# Designing a nanobody against a RelE/ParE family toxin

A lone tyrosine stands out among the leucines and charged side chains of this binding site, which spans helices and an N-terminal strand. The target is a type II toxin-antitoxin system RelE/ParE family toxin from Rhodobacterales, possibly a single domain of it.

Target sequence: MPHLRLTRAARTDLREIYAYTYVEWGEQQADSYLDGLEQAMDRVAKGSATIRPLQSKHPNMLKLKQGRHLIVLRETGDDQILVVRVLHERMDIDAHLGGQ

Starting nanobody: QVQLVESGGGLVQAGGSLRLSCAASGIPGEIPRVGWYRQAPGKERELVAGIRALIDITYYADSVKGRFTISRDNAKNTVYLQMNSLKPEDTAVYYCAARAFLGGLRWYWGQGTQVTVSS

Modelled complex:
Amino acid sequence: MPHLRLTRAARTDLREIYAYTYVEWGEQQADSYLDGLEQAMDRVAKGSATIRPLQSKHPNMLKLKQGRHLIVLRETGDDQILVVRVLHERMDIDAHLGGQ
Amino acid sequence: QVQLVESGGGLVQAGGSLRLSCAASGIPGEIPRVGWYRQAPGKERELVAGIRALIDITYYADSVKGRFTISRDNAKNTVYLQMNSLKPEDTAVYYCAARAFLGGLRWYWGQGTQVTVSS
């Protein structure tokens, strides 16, 4: 089974999503939304998620929509999956993937 | 595979302090949740404190807020529970728990460590 890891940028994205959701909707909603994102990442790890190619300038990038966000990820070989970013669905993905 | 080993339990007088440790090994990927649960005789296992490890946010049961502190040392793969101002009602077996990405979210539990608070 592939091992899933997150970049520092992806962790920062999750923290910002949690903070925003907490301010707008409260702690219970922020917890539930983050739980959903974690469950989506688990489905990727066990091979049961519907992931799609990311149409970007970055090779080997894939995406998965969960709620209002895209989980951007890359397969790195040797049964490894790297979550690169977690971006709002309305964001310019190419602008946010510099240096990844 | 994944192993969680608790230490630091014991007998302490009310008002005292203990520090529990949980050493984790065999974890091949990210652990989104790690924390401490406890079970007193005749009661159900309950959350004490936890960490949302992907974003490093801590949370606590109401009964321990302000008295207990959860923390971790990523270099040692160890989670701590500092327990201050202990009360007899804190008497329980304390379990370290983790939820890992291992082809499905799975809960892993330590064997538990006894904490006894005498009045």

The structures and binding effects below, however plausible, are computed and not measured. Numbering is sequential along each chain and follows no antibody scheme. Each step changes the nanobody and compares it with the parent sequence, the best design so far. Changes come in pairs, so neither alone can take the credit or blame.

## 1. What does G104K+L105H do in CDR3?

The pair is predicted to be neutral, and the parent stays. Gly104 and Leu105 both hydrogen-bond to target Asp42 through their backbones. Lys104 finds no steady partner, while His105 packs against target Asp42 and Lys46, suggesting that those hydrogen bonds are replaceable.

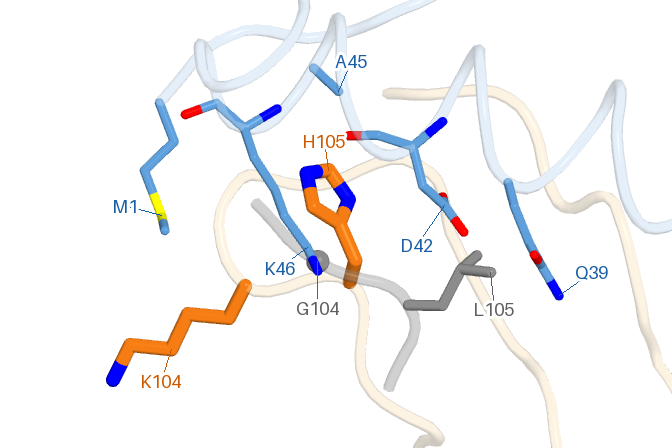
G104K+L105H near target Gln39, Asp42 and Lys46, with old side chains gray, new ones orange and target residues blue. Here and below, any dashes link polar atoms that lie close in one sampled model; the discussion ignores those that don't recur across predictions.

## 2. How does I55L+G103F fare across CDR2 and CDR3?

Predicted affinity is far lower, and the complex cannot be placed reliably. Ile55 in the parent nestles among target Leu14, Arg15, Tyr18 and Leu34, while Gly103 only grazes Met1 and Lys46. Leucine's different branching may fit poorly, or phenylalanine may be too bulky.

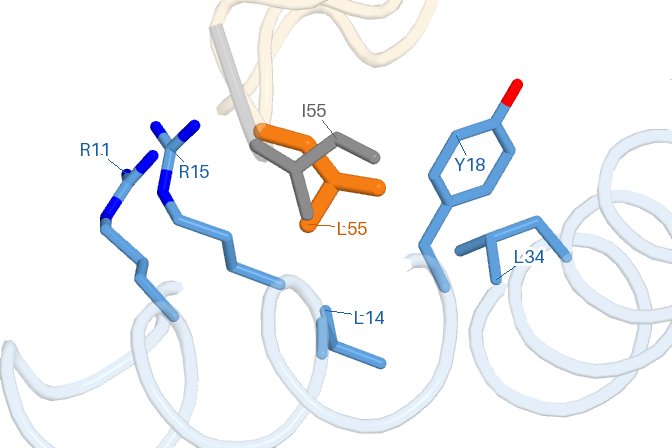
I55L among target Leu14, Arg15, Tyr18 and Leu34.

## 3. What follows from the added charges of I55K+G104R?

The calculation strongly disfavors them and yields no dependable binding mode. Lys55 would bring positive charge into a largely nonpolar patch beside target Arg15. That is the likelier problem, since position 104 accepts lysine in step 1.

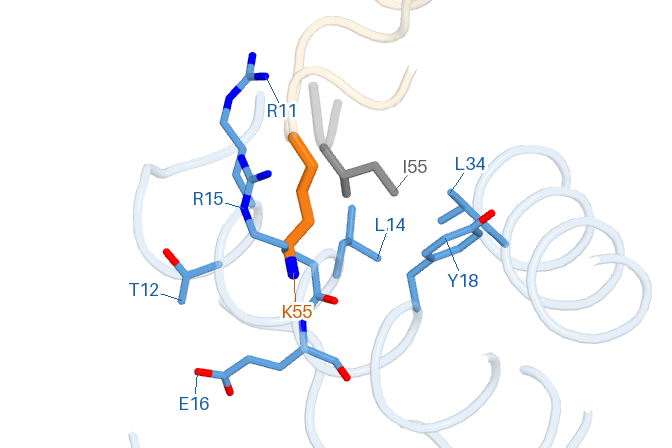
I55K, laid onto the parent's pose, near target Leu14, Arg15 and Tyr18.

## 4. What is the effect of E30G+R52Y in CDR1 and CDR2?

This pair is expected to hurt badly, leaving the binder's placement uncertain. In the parent, Glu30 forms a salt bridge with target Arg11, and Arg52 pairs with target Asp31, Asp35 and Glu38. Neither replacement carries the charge these partners complement.

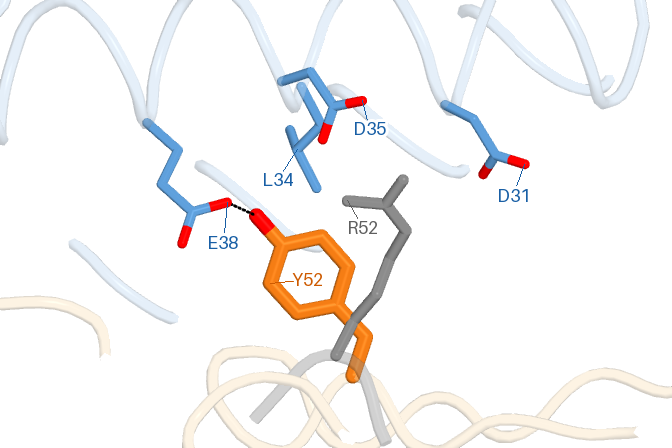
R52Y beside target Asp31, Leu34, Asp35 and Glu38.

## 5. How do the amides of E30Q+I55N compare?

They are predicted to be very harmful, with no trustworthy model of the complex. Glutamine keeps Glu30's shape but lacks the charge facing target Arg11. Asparagine puts a polar group where Ile55 meets the target's leucines, probably a further cost.

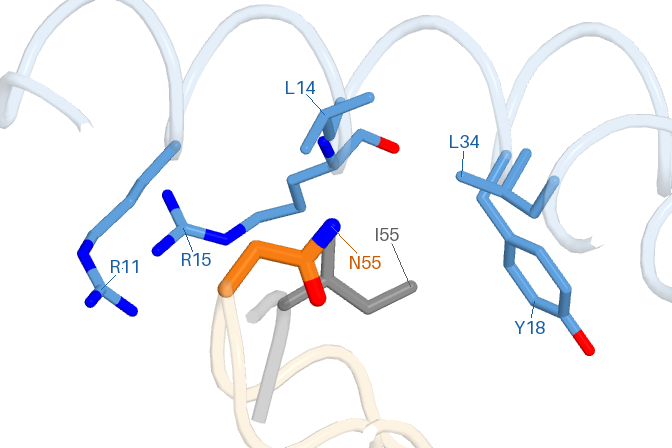
I55N near target Leu14, Arg15, Tyr18 and Leu34.

## 6. What does L54Y+I57L do within CDR2?

Predicted affinity falls sharply. Tyr54 keeps Leu54's contacts with target Leu6, Leu14 and Glu38 and adds Met41, while Leu57 still rests on target Tyr18. However, binder Pro32 leaves Glu38, and Gly104 loses its hydrogen bond to Asp42. The rigid ring may displace the binder, though these contacts hardly explain so large a drop.

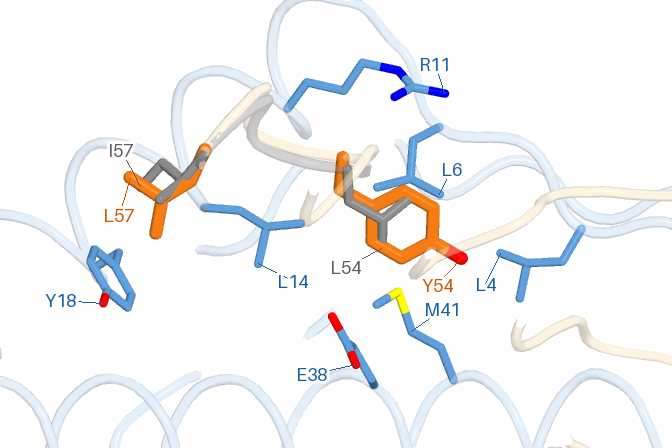
L54Y+I57L with target Leu6, Leu14, Tyr18, Glu38 and Met41.

## 7. What happens to the design with R33N+R52L?

The pair is predicted to be highly deleterious, and no convincing complex emerges. Arg33 in CDR1 and Arg52 in CDR2 both form salt bridges with target Asp35. Replacing both probably leaves the acidic helix face without suitable partners.

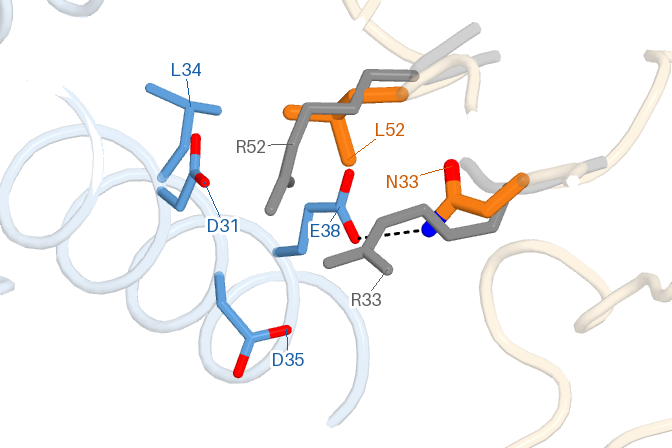
R33N+R52L opposite target Asp31, Leu34, Asp35 and Glu38.

## 8. How does E30R+R52K score against the parent?

Predicted affinity is lower. Arg30 sets a like charge beside target Arg11. Lys52 keeps the salt bridge to target Asp31 but not to Asp35 or Glu38, perhaps because it lacks arginine's broad head group. Binder Arg99 takes over from Arg33 at Asp35.

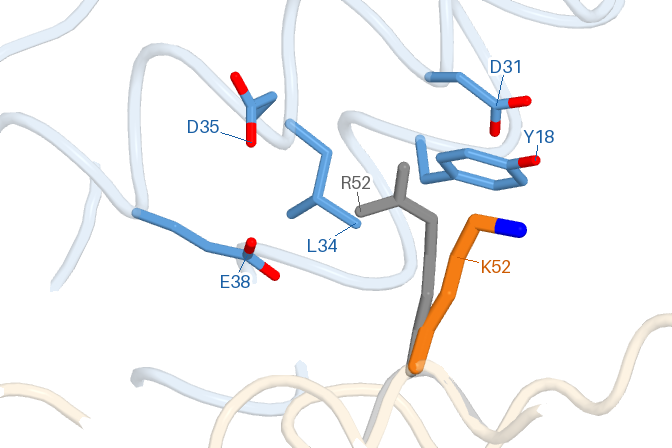
R52K with target Tyr18, Asp31, Leu34, Asp35 and Glu38.

## 9. What comes of E30S+F101I in CDR1 and CDR3?

The calculation disfavors it. Ser30 hydrogen-bonds to the backbone of target Leu4 but gives up the Arg11 salt bridge. Phe101 packs against target Leu4, Met41 and Asp42, whereas Ile101 touches only Asp42. Both charge pairing and nonpolar burial appear to suffer.

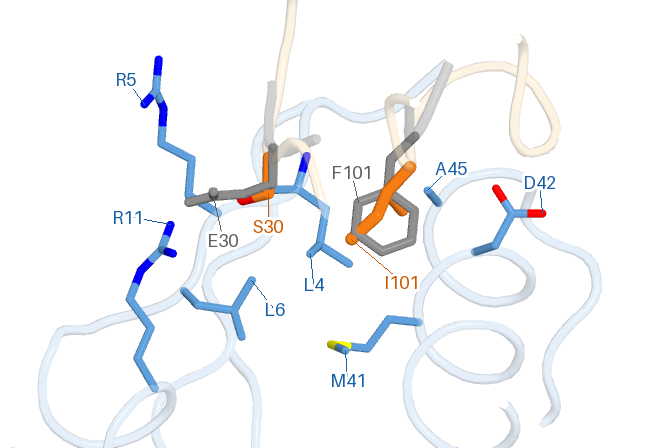
E30S+F101I near target Leu4, Arg11, Met41 and Asp42.

## 10. How does CDR2 respond to R52Y+A53W?

These changes are expected to hurt severely, and the binding geometry becomes uncertain. Tyrosine again removes Arg52's charge from the target's acidic cluster. Ala53 only brushes target Arg11, and tryptophan may not fit there.

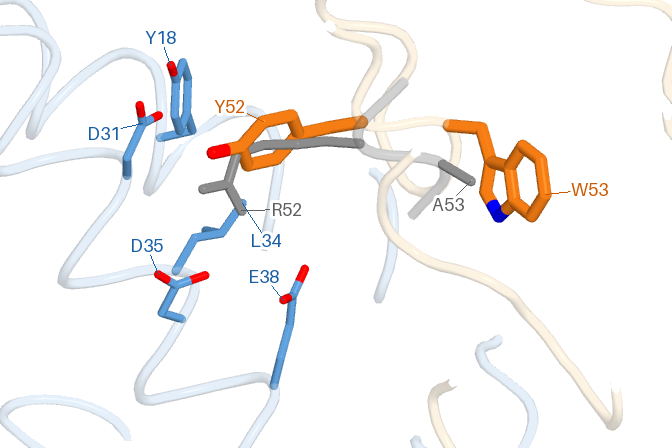
R52Y+A53W near target Tyr18, Asp31, Asp35 and Glu38.

## 11. What does P32A+G103N bring to CDR1 and CDR3?

The pair is predicted to be beneficial and becomes the parent sequence. Asn103 packs against target Met1, which glycine only skims, and binder Pro28 gains a backbone hydrogen bond to target Arg5. These gains may outweigh Ala32's lighter touch on Glu38 and the lost contacts of binder Leu54 with Glu38 and Gly104 with Asp42.

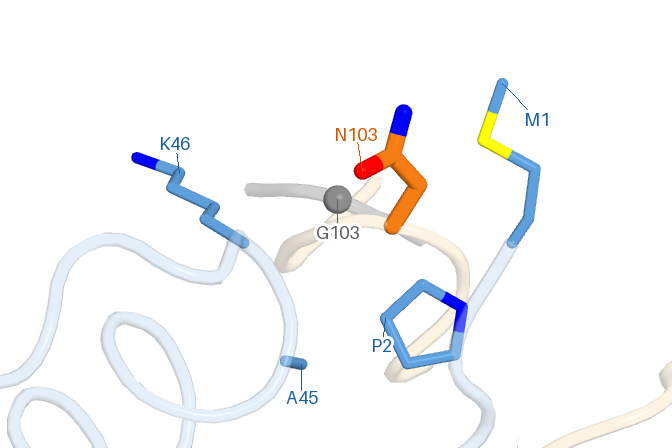
G103N near target Met1, Pro2, Ala45 and Lys46.

## 12. Where does E30M+L54G leave the design?

Predicted affinity is much lower, without a reliable docking arrangement. Methionine cannot reproduce Glu30's salt bridge to target Arg11, and glycine removes the side chain covering target Leu6 and Leu14. Either loss could be responsible.

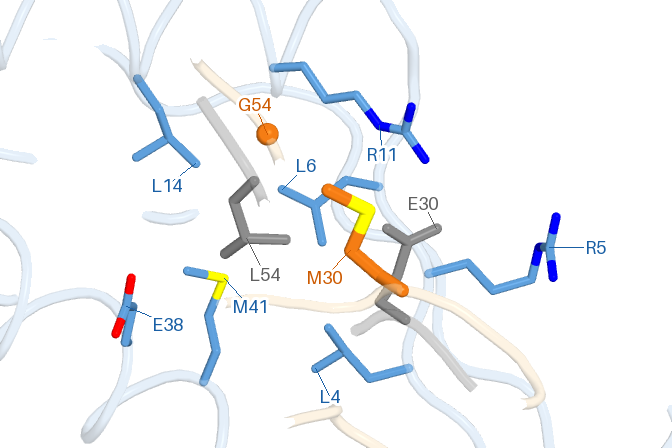
E30M+L54G near target Leu6, Arg11 and Leu14.

## 13. What is the result of L54V+L102K in CDR2 and CDR3?

This step is predicted to be harmful. Val54 touches target Arg11 instead of Leu6 and Leu14, suggesting that it is too short. Lys102 trades target His3 for Met1, and binder Pro28 loses its hold on His3 and Arg5.

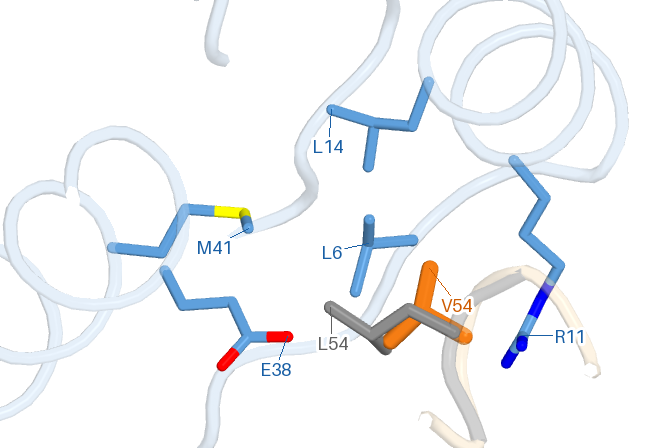
L54V with target Leu6, Arg11 and Leu14.

## 14. How do the valines of P28V+L102V perform?

They are favored by the calculation and carried forward. Val28 in CDR1 keeps proline's packing on target His3 and backbone hydrogen bond to Arg5, while Val102 in CDR3 sits more loosely against His3 than leucine. Binder Leu54 regains target Glu38 as Arg33 loses a salt bridge to it. These contacts do not clearly explain the gain.

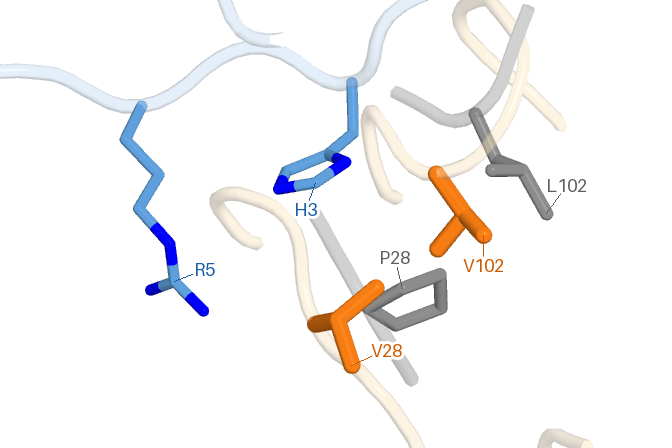
P28V+L102V beside target His3 and Arg5.

## 15. What does R33S+L105F do in CDR1 and CDR3?

The pair is predicted to be harmless but no improvement, so the parent stays. Arg33's salt bridge to target Asp35 and Leu105's contacts with Asp42 vanish, and neither replacement finds a steady partner. A new salt bridge from binder Arg99 to Asp42, plus packing of Phe101 on target Glu38, may compensate.

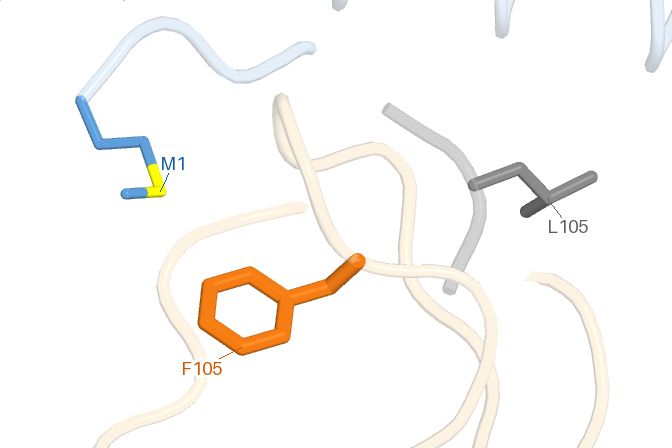
L105F near target Met1, with the old binder laid onto the new pose.

## 16. How does E30Q+G104S compare with the parent?

The calculation disfavors it heavily. Gln30 keeps the backbone pairing with target Leu4 but loses the Arg11 salt bridge and the hydrogen bond to Leu6's backbone. Ser104 packs against target Lys46, which glycine only grazes. Since every Glu30 replacement accompanies a decline, the missing carboxylate is the likely cause.

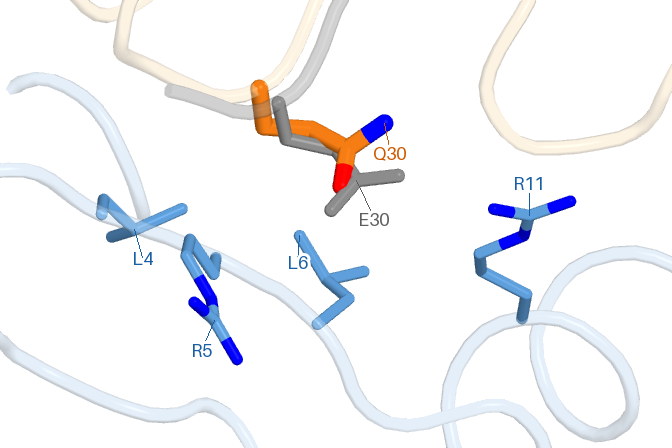
E30Q beside target Leu4, Arg5, Leu6 and Arg11.

## 17. What is the effect of L54M+I55V in CDR2?

The pair is expected to help and becomes the new parent. Met54 keeps target Leu14 and Glu38 and also reaches Leu6. Val55 retains isoleucine's packing on Leu14, Arg15, Tyr18 and Leu34, and binder Arg52 now also packs against target Asp31. A flexible chain beside a compact, beta-branched one may fit this surface more closely.

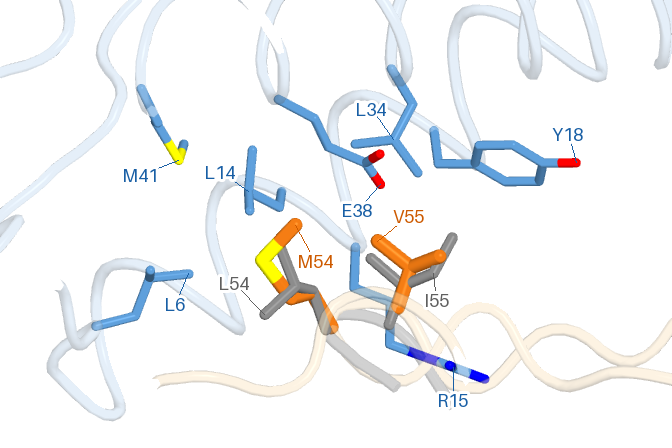
L54M+I55V among target Leu6, Leu14, Arg15, Tyr18, Leu34 and Glu38.

## 18. How does V55T+I57V fare in CDR2?

Predicted affinity is far lower. Val57 still rests on target Tyr18, but Thr55 loses Tyr18 and Leu34. Binder Arg52 loses Leu34 and its salt bridge to Glu38, which Arg33 picks up. Threonine resembles valine in shape, so its hydroxyl may be unwelcome in this nonpolar patch.

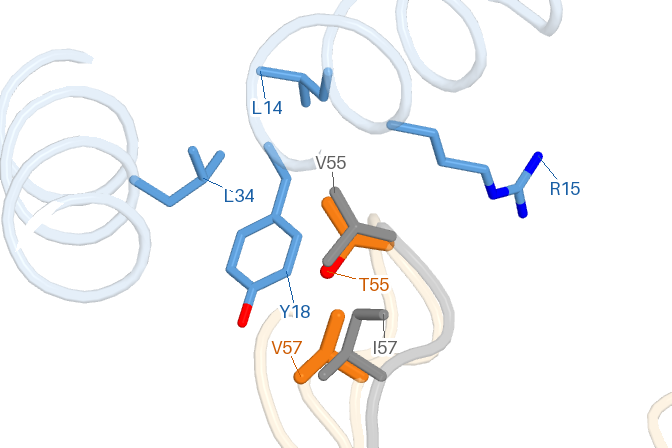
V55T+I57V with target Leu14, Arg15, Tyr18 and Leu34.

## What the predictions favor for this target

The best design comes from step 17 and combines P28V+P32A+L54M+I55V+L102V+G103N. Its predicted affinity is far higher than the starting nanobody's, and its interface is modelled with confidence.

Final nanobody: QVQLVESGGGLVQAGGSLRLSCAASGIVGEIARVGWYRQAPGKERELVAGIRAMVDITYYADSVKGRFTISRDNAKNTVYLQMNSLKPEDTAVYYCAARAFVNGLRWYWGQGTQVTVSS

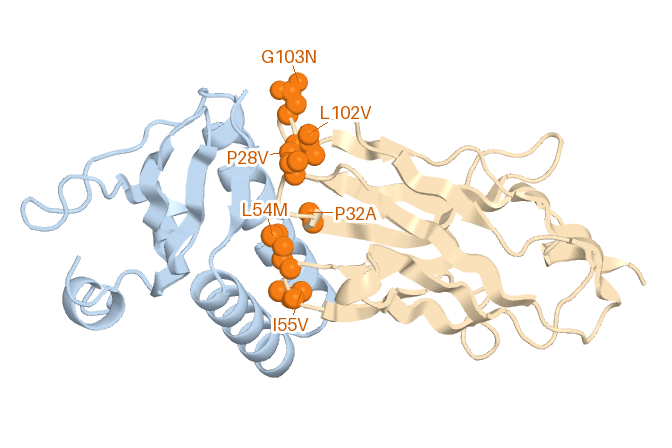
The final complex, with the target pale blue, the binder pale orange and side chains that differ from the start as orange spheres.

The predictions favor complementary charges: binder Glu30 facing target Arg11, and binder Arg52 facing Asp31, Asp35 and Glu38. Binder Val28, Glu30 and Phe101 hold the target's N-terminal strand through backbone hydrogen bonds, with the Phe101 ring covering Leu4 and Met41.

The nonpolar patch suits methionine or leucine at binder position 54, over target Leu6 and Leu14. It suits valine or isoleucine at 55, against Leu14, Tyr18 and Leu34, with Ile57 beside Tyr18. Binder positions 33, 104 and 105 appear more tolerant.

Although paired changes leave individual effects uncertain, the calculations argue against replacing Glu30 or Arg52, placing a short or aromatic residue at 54, or putting a polar or charged one at 55.